User: The target is bacterial ribosome-binding factor A.

Target sequence: MTSNKPYNRSERVEKQILEIISSIALKNIDLSYLGFITFTSVDISPDLKNAKIYYSVINQNFSDSELEIALNKKQRAFKKFLSPQLHLRSTPKIQFFNDKKFSYQEKIKRLINELPELKSENDFKP

Starting minibinder: NPDIEFVKRVLRLYRLDLRIKRRVVRSGDISGKQRARTKKLIKRIIYIIRLLERILRRLEARQ

In silico complex, binder last:
């Protein structure tokens, strides 16, 4: 499924959405008050009408639920900037989800602690 | 080793994020304020990538 076969359209659309959303977060929508947010993946429905956008964050000062609520309050703004850049018949509805499979801030901190030669890095911080 | 696979996954994500941010800075589609902020983020991402590469090297050396 990684080849240039004609039937991998959903993977192509998912990659497009991920790159465009990441660009929107730099150009148009300031998320810096929430922490260092990285968008990790997109899961688009087969009919291309619904997109789940997963994120992870480093150095957050908000609970996971507060962060998810704050991001999803910006859904409409993200969709407005996404629509002209995504050449589909209609722009999918988007929703942001915390990527629990890649809650890596705690795991990276643990790995640093297990490797004493890296302790000069103090904490894992953007 | 699941720690190695985890770190490799995170590296791929940050390397993609770095590429996108560099593209945005080069495009000129952002204000001077946004450009400066994005350049700061790029520096932080490069630091994170280098740290993850060191972690990965140490994990692989323990195998």
């Amino acid at each position: 499924m990684t080849s240039n076969k004609p039937y991998n359209r959903s993977e192509r659309v998912e990659k497009q959405i991920l790159e465009i959303i990441s660009s929107i977060a730099l150009k148009n929508i300031d998320l810096s008050y929430l922490g260092f947010i990285t968008f990790t993946s997109v899961d688009i429905s087969p009919d291309l009408k619904n997109a789940k956008i997963y994120y992870s964050v480093i150095n957050q000062n908000f609970s996971d639920s507060e962060l998810e609520i704050a991001l999803n309050k910006k859904q409409r703004a993200f969709k407005k900037f996404l629509s002209p850049q995504l050449h589909l018949r209609s722009t999918p509805k988007i929703q942001f989800f915390n990527d629990k499979k890649f809650s890596y801030q705690e795991k990276i901190k643990r790995l640093i602690n297990e490797l004493p030669e890296l302790k000069s890095e103090n904490d894992f911080k953007p | 080793n699941p720690d190695i696979e985890f770190v490799k996954r995170v590296l791929r994500l940050y390397r993609l994020d770095l590429r996108i941010k560099r593209r945005v800075v080069r495009s000129g589609d952002i204000s001077g304020k946004q450009r400066a902020r994005t350049k700061k983020l790029i520096k932080r991402i490069i630091y994170i990538i280098r740290l993850l590469e060191r972690i990965l090297r140490r994990l692989e050396a323990r195998q």

Model: All structures here, and all judgments of whether a substitution strengthens, weakens or preserves binding, are computed rather than measured.

User: What happens with Tyr14 to Ile and Arg19 to Lys, both in the binder's first helix?

Model: Predicted affinity is lower, so the starting design remains the parent, the design on which the next step builds. Tyr14 hydrogen-bonds to target Tyr104, while Arg19 has no consistent partner. Isoleucine cannot form that bond, but the variant has no reliable modelled pose, and the effects of the two substitutions cannot be separated.

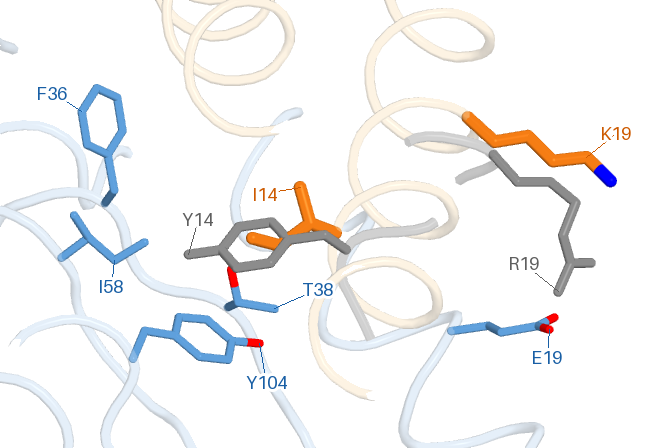
Tyr14 to Ile and Arg19 to Lys, with old side chains in gray, new ones in orange, and target residues including Glu19, Thr38 and Tyr104 in blue. Here and below, any dashes link polar atoms that lie close in one sampled model; the text follows the consensus of the predictions, so the two can differ.

User: What about Ile30 to Val, in the loop between the binder's helices?

Model: It ranks about the same, and the parent keeps Ile30. Both side chains rest against target Lys27, so the extra carbon of isoleucine appears to add little.

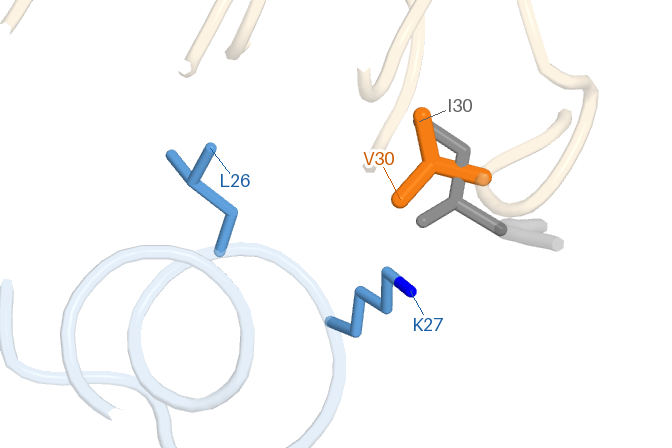
Ile30 to Val, beside target Leu26 and Lys27.

User: How does Asp17 to Phe in the first helix fare with Ile48 to Tyr in the second?

Model: The calculation disfavors the pair, and it is dropped. In the parent, Asp17 lies against target Thr38, and Ile48 against target Phe124 and Pro126. Bulky rings might crowd either site, but the variant cannot be placed with confidence, so the cause stays open.

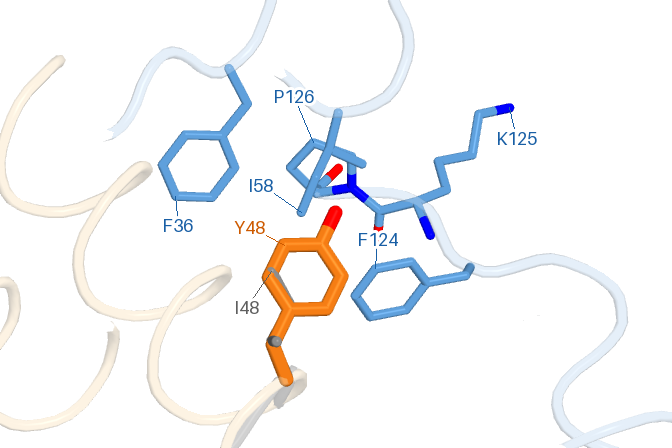
Ile48 to Tyr, overlaid on the parent's pose near target Phe36, Phe124 and Pro126.

User: And Arg54 to Lys, in the second helix?

Model: Predicted affinity is essentially unchanged, so Arg54 stays. Arginine touches target Leu118 and Glu121 and forms a salt bridge with the latter. Lysine retains the bridge and the Leu118 contact, which may be why it serves equally well. Binder Tyr47 also picks up target Phe124.

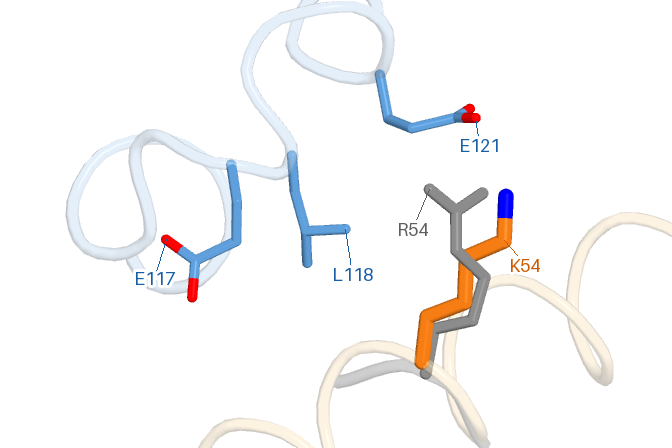
Arg54 to Lys, with target Glu117, Leu118 and Glu121.

User: What does Pro2 to Leu do at the start of the first helix?

Model: The ranking holds steady, and the parent is retained. Proline only grazes target Lys107, and leucine finds no lasting partner, as expected of a peripheral position. A new contact between binder Leu13 and target Phe102 brings no evident benefit.

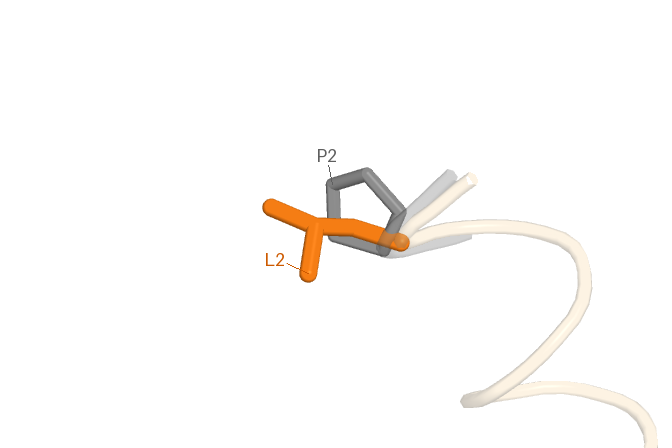
Pro2 to Leu, with no target residue near enough to be drawn.

User: What about Asp17 to Trp, by itself?

Model: This variant ranks lower, so Asp17 stays. Aspartate sits against Thr38 on a target strand, whereas the tryptophan variant yields no dependable pose. Both variants with an aromatic residue here are disfavored, suggesting limited room or a preference for polarity, although only this step isolates the position.

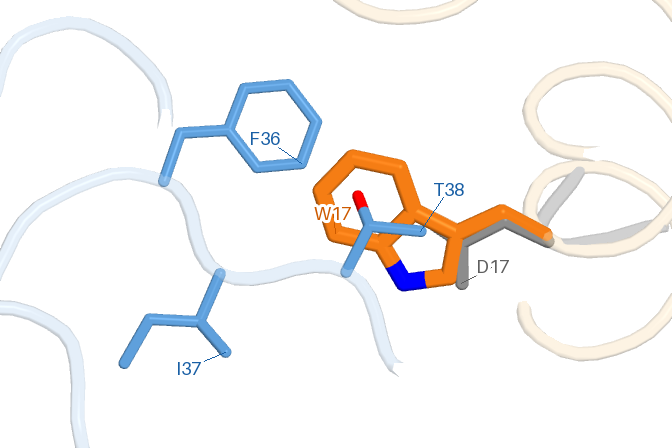
Asp17 to Trp, overlaid on the parent's pose beside target Phe36, Ile37 and Thr38.

User: The next step pairs Phe6 to Met in the first helix with Arg54 to Leu. How does it compare?

Model: It ranks level with the parent, and neither substitution is kept. Phe6 contacts target Tyr104, Lys107 and Ile108, and methionine preserves the latter two. Leu54 still meets target Leu118 but gives up the salt bridge to Glu121, while binder Leu13 gains target Phe102. The ring and the bridge both seem dispensable here, unless opposing effects cancel.

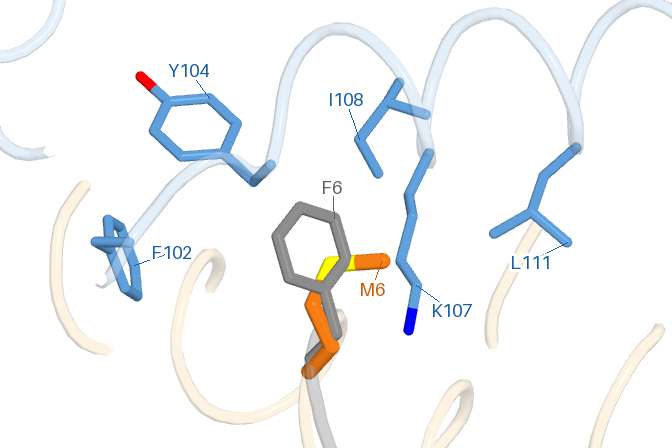
Phe6 to Met, among target Phe102, Tyr104, Lys107, Ile108 and Leu111.

User: What happens with Leu52 to Asn, in the second helix?

Model: Predicted affinity is far higher, and this variant becomes the parent. Leucine makes a nonpolar contact with target Ile108, whereas asparagine hydrogen-bonds to target Tyr104. Elsewhere, binder Phe6 and Val10 gain target Phe102, binder Arg9 forms a salt bridge with target Asp99, and binder Asp17 loses target Thr38.

A small amide is a good partner for a tyrosine hydroxyl, and the changes along the first helix suggest that it also lets the binder settle differently. A position next to a hydrophobic target residue can thus benefit from a polar side chain when a partner is within reach.

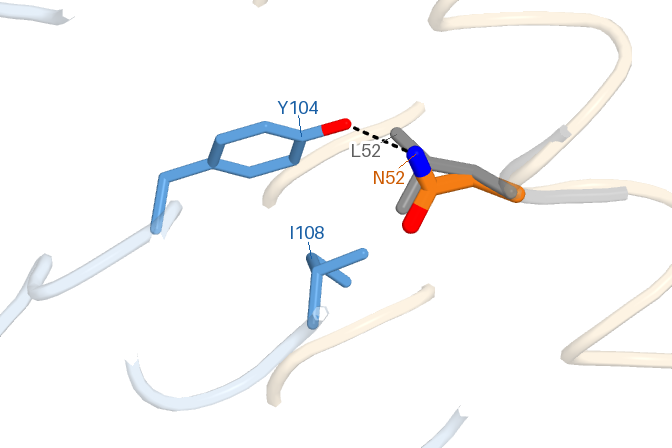
Leu52 to Asn, with target Tyr104 and Ile108.

User: And Ile45 to Val, in the same helix?

Model: The calculation favors it, so Val45 is carried forward. Isoleucine presses against Phe36 on a target strand, while the shorter valine only brushes it in this model. That lighter contact does not explain the gain, though less bulk might let the neighboring surfaces fit more comfortably.

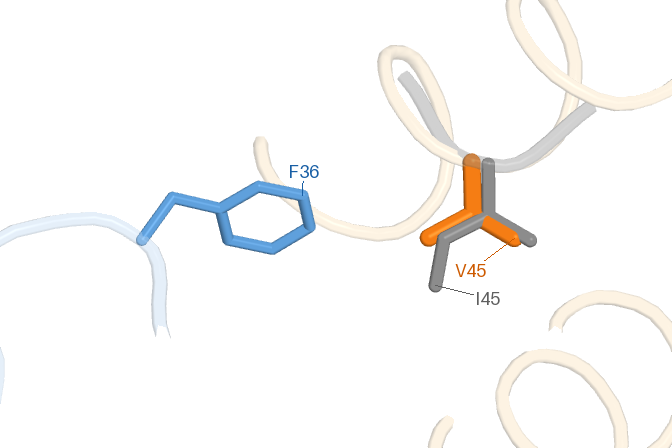
Ile45 to Val, next to target Phe36.

User: How about Val10 to Ala, in the first helix?

Model: It ranks higher and joins the parent. Alanine keeps valine's contacts with target Phe102 and Tyr104. Binder Phe6 and Tyr14 now also lie against Tyr104, and binder Asp3 gains a salt bridge to target Lys107. In exchange, Phe6 leaves target Ile108 and binder Leu13 leaves target Thr38. The smaller side chain plausibly gives the surrounding aromatic rings room to come together.

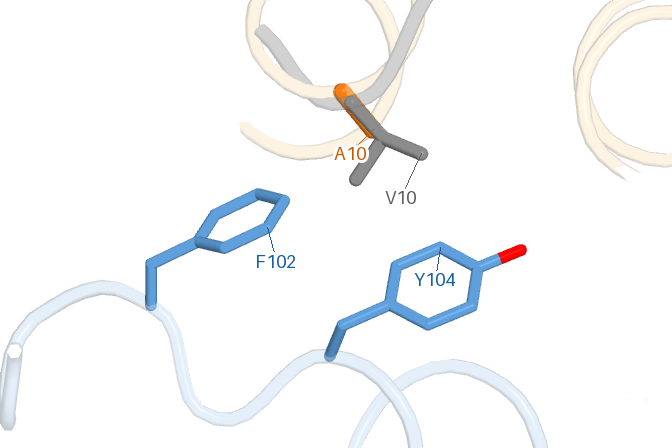
Val10 to Ala, facing target Phe102 and Tyr104.

User: What does Leu13 to Asn do, one turn further along?

Model: There is no appreciable change in predicted affinity, and Leu13 stays. Leucine lies against target Thr40 and Phe102, which asparagine scarcely reaches. This nonpolar packing apparently contributes little to the ranking.

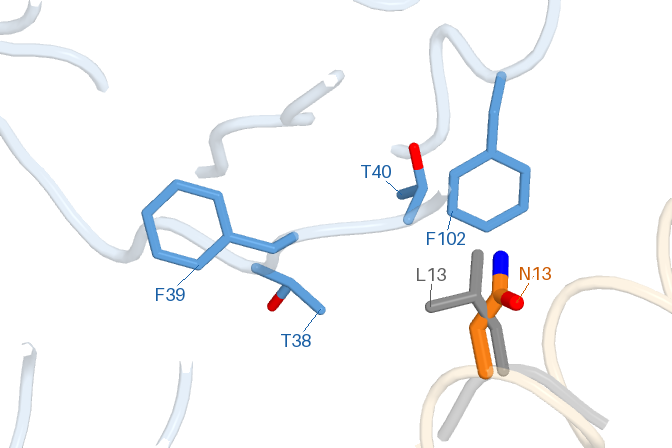
Leu13 to Asn, near target Thr38, Phe39, Thr40 and Phe102.

User: And at its neighbor, Tyr14 to Phe?

Model: The two rank alike, so tyrosine is retained. Tyr14 contacts target Thr38, Phe102 and Tyr104, and phenylalanine keeps Thr38 and Tyr104. The hydroxyl seems unnecessary in this parent. The earlier isoleucine variant hints that the ring matters more, but it had another parent and a second substitution.

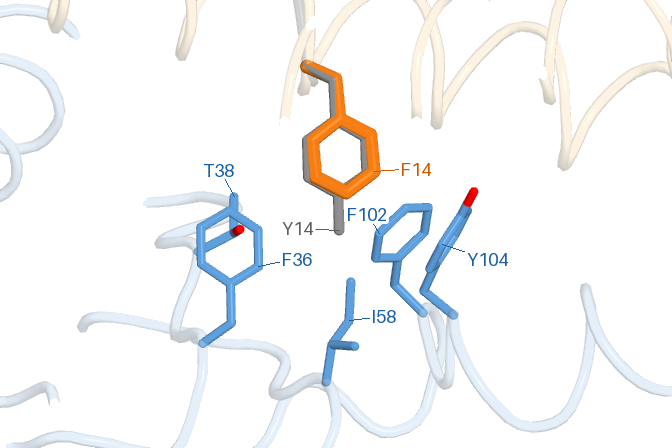
Tyr14 to Phe, with target residues including Thr38, Phe102 and Tyr104.

User: What comes of Val7 to Arg in the first helix, together with Asp29 to Thr in the loop?

Model: Predicted affinity is much lower, and both are discarded. Val7 just reaches target Leu111, while arginine skims target Tyr104, Lys107 and Leu111. Thr29 loses aspartate's salt bridge to target Lys27 and hardly touches it. Binder Asp3, Arg44 and Arg54 also lose their packing against target Leu111, Phe36 and Leu118, respectively. A long, positive side chain near Lys107, the missing bridge, or both could be unsettling the interface.

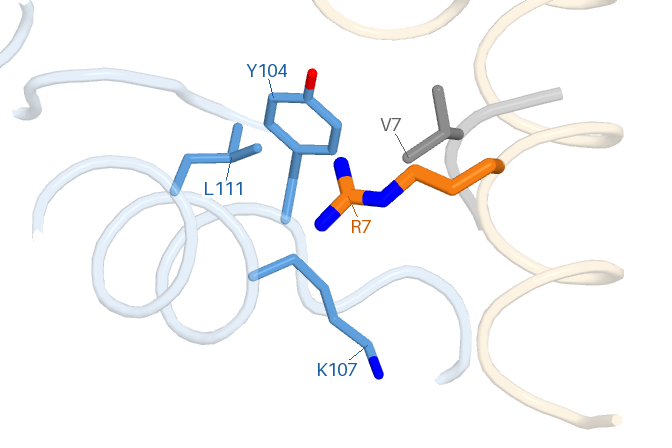
Val7 to Arg, near target Tyr104, Lys107 and Leu111.

User: How does Leu13 to Ile fare with Arg58 to Val, toward the end of the second helix?

Model: The pair is favored by the calculation and gives the new parent. Ile13 meets target Thr40 and Phe102 as leucine does, and Val58 meets target Leu115, Glu117 and Leu118 as arginine does. Binder Tyr47 gains target Phe124, while binder Ile55 loses target Leu111 and binder Arg62 loses its hydrogen bond to the backbone of target Glu114. Compact, branched side chains may fit these surfaces better, but the contacts offer no clear explanation, and neither substitution can be credited alone.

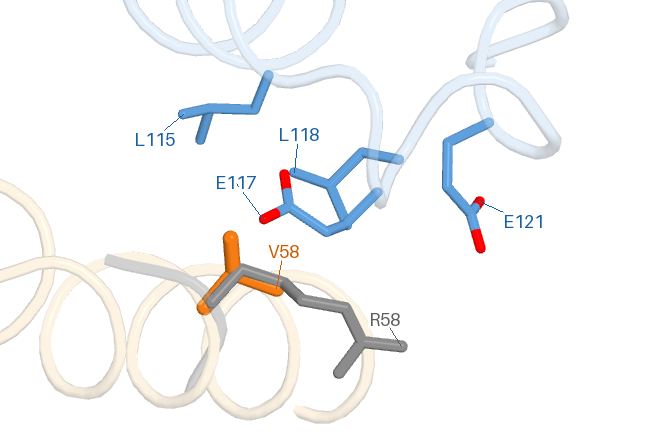
Arg58 to Val, with target Leu115, Glu117, Leu118 and Glu121.

User: What does Arg54 to Lys do in this parent?

Model: Again the ranking is about the same, and arginine stays. Either residue touches target Leu118, hydrogen-bonds to Ser120 and forms a salt bridge with Glu121, so they appear interchangeable. Binder Arg19 comes near the like-charged target Lys15 without an evident net cost.

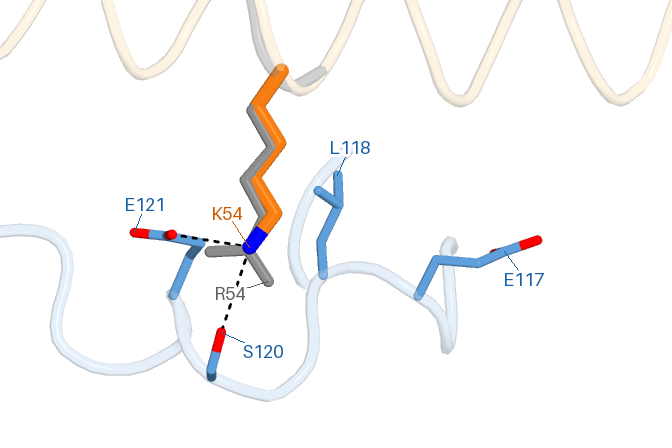
Arg54 to Lys, beside target Glu117, Leu118, Ser120 and Glu121.

User: What about Tyr47 to Leu, in the second helix?

Model: The calculation has no clear preference, so the parent stands. Tyrosine leans on target Phe124, whereas leucine makes no stable contact. This pairing of rings near the end of the target chain seems optional.

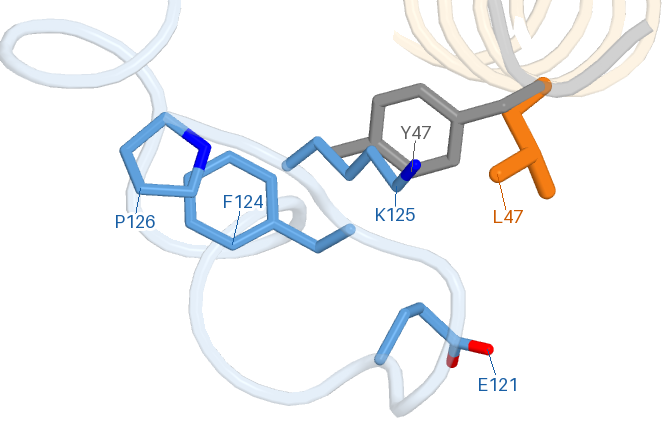
Tyr47 to Leu, near target Glu121, Phe124, Lys125 and Pro126.

User: And Val24 to Ala, late in the first helix?

Model: Predicted affinity stays about level, and Val24 is kept. Valine nestles against Ser23, Leu26 and Lys27 on a target helix, while alanine only grazes the latter two. Binder Leu16 and Ile20 gain target Leu18 and Ser23, respectively, and binder Gln34 hydrogen-bonds to the backbone of target Leu26, although binder Val45 loses target Phe36. These shifts may offset one another.

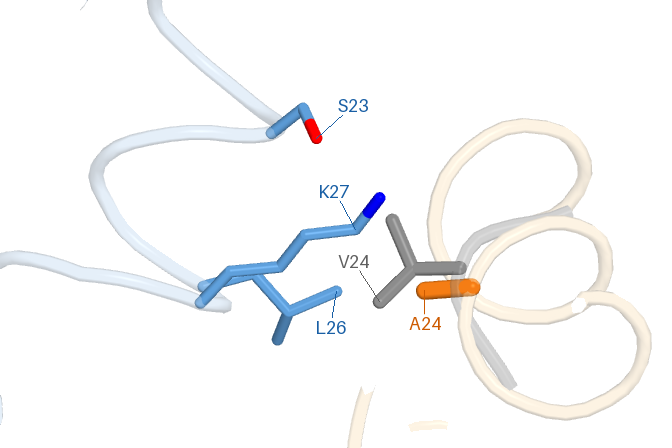
Val24 to Ala, facing target Ser23, Leu26 and Lys27.

User: Which design ranks highest overall?

Model: The one combining Val10 to Ala, Leu13 to Ile, Ile45 to Val, Leu52 to Asn and Arg58 to Val. It ranks far above the start, and its interface is predicted with confidence.

Its sequence is: NPDIEFVKRALRIYRLDLRIKRRVVRSGDISGKQRARTKKLIKRVIYIIRLNERILRVLEARQ

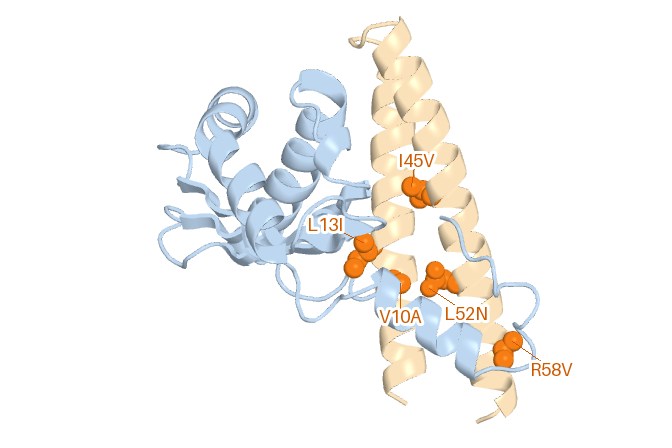
The whole complex, with the target in pale blue, the binder in pale orange and side chains that differ from the start as orange spheres.

User: What does this target want from a binder?

Model: The predictions chiefly favor a close fit around target Phe102 and Tyr104. The binder supplies a small hydrogen-bonding residue, Asn52, and a very small one, Ala10, flanked by the rings of Phe6 and Tyr14. Beside target Phe36, valine is preferred to isoleucine at binder position 45. Ile13 and Val58 are favored as a pair.

Along the binder's second helix, nonpolar Leu51, Ile55, Val58 and Leu59 cover target Ile108, Ile112, Leu115 and Leu118. Binder Ile20 and Val24 lie along the target helix running through Glu19 and Lys27. Binder Asp3, Arg23, Arg37, Arg54 and Arg62 meet opposite charges on target Lys107, Glu19, Asp30, Glu121 and Glu117, respectively, though most of these contacts are not tested individually.

The calculation tolerates the alternatives tried at binder positions 2, 24, 30, 47 and 54, as well as Asn13 and Phe14. It argues against a bulky aromatic at position 17, most directly tryptophan. It also disfavors Ile14 with Lys19, Phe17 with Tyr48 and, especially, Arg7 with Thr29, without showing which member of each pair is responsible.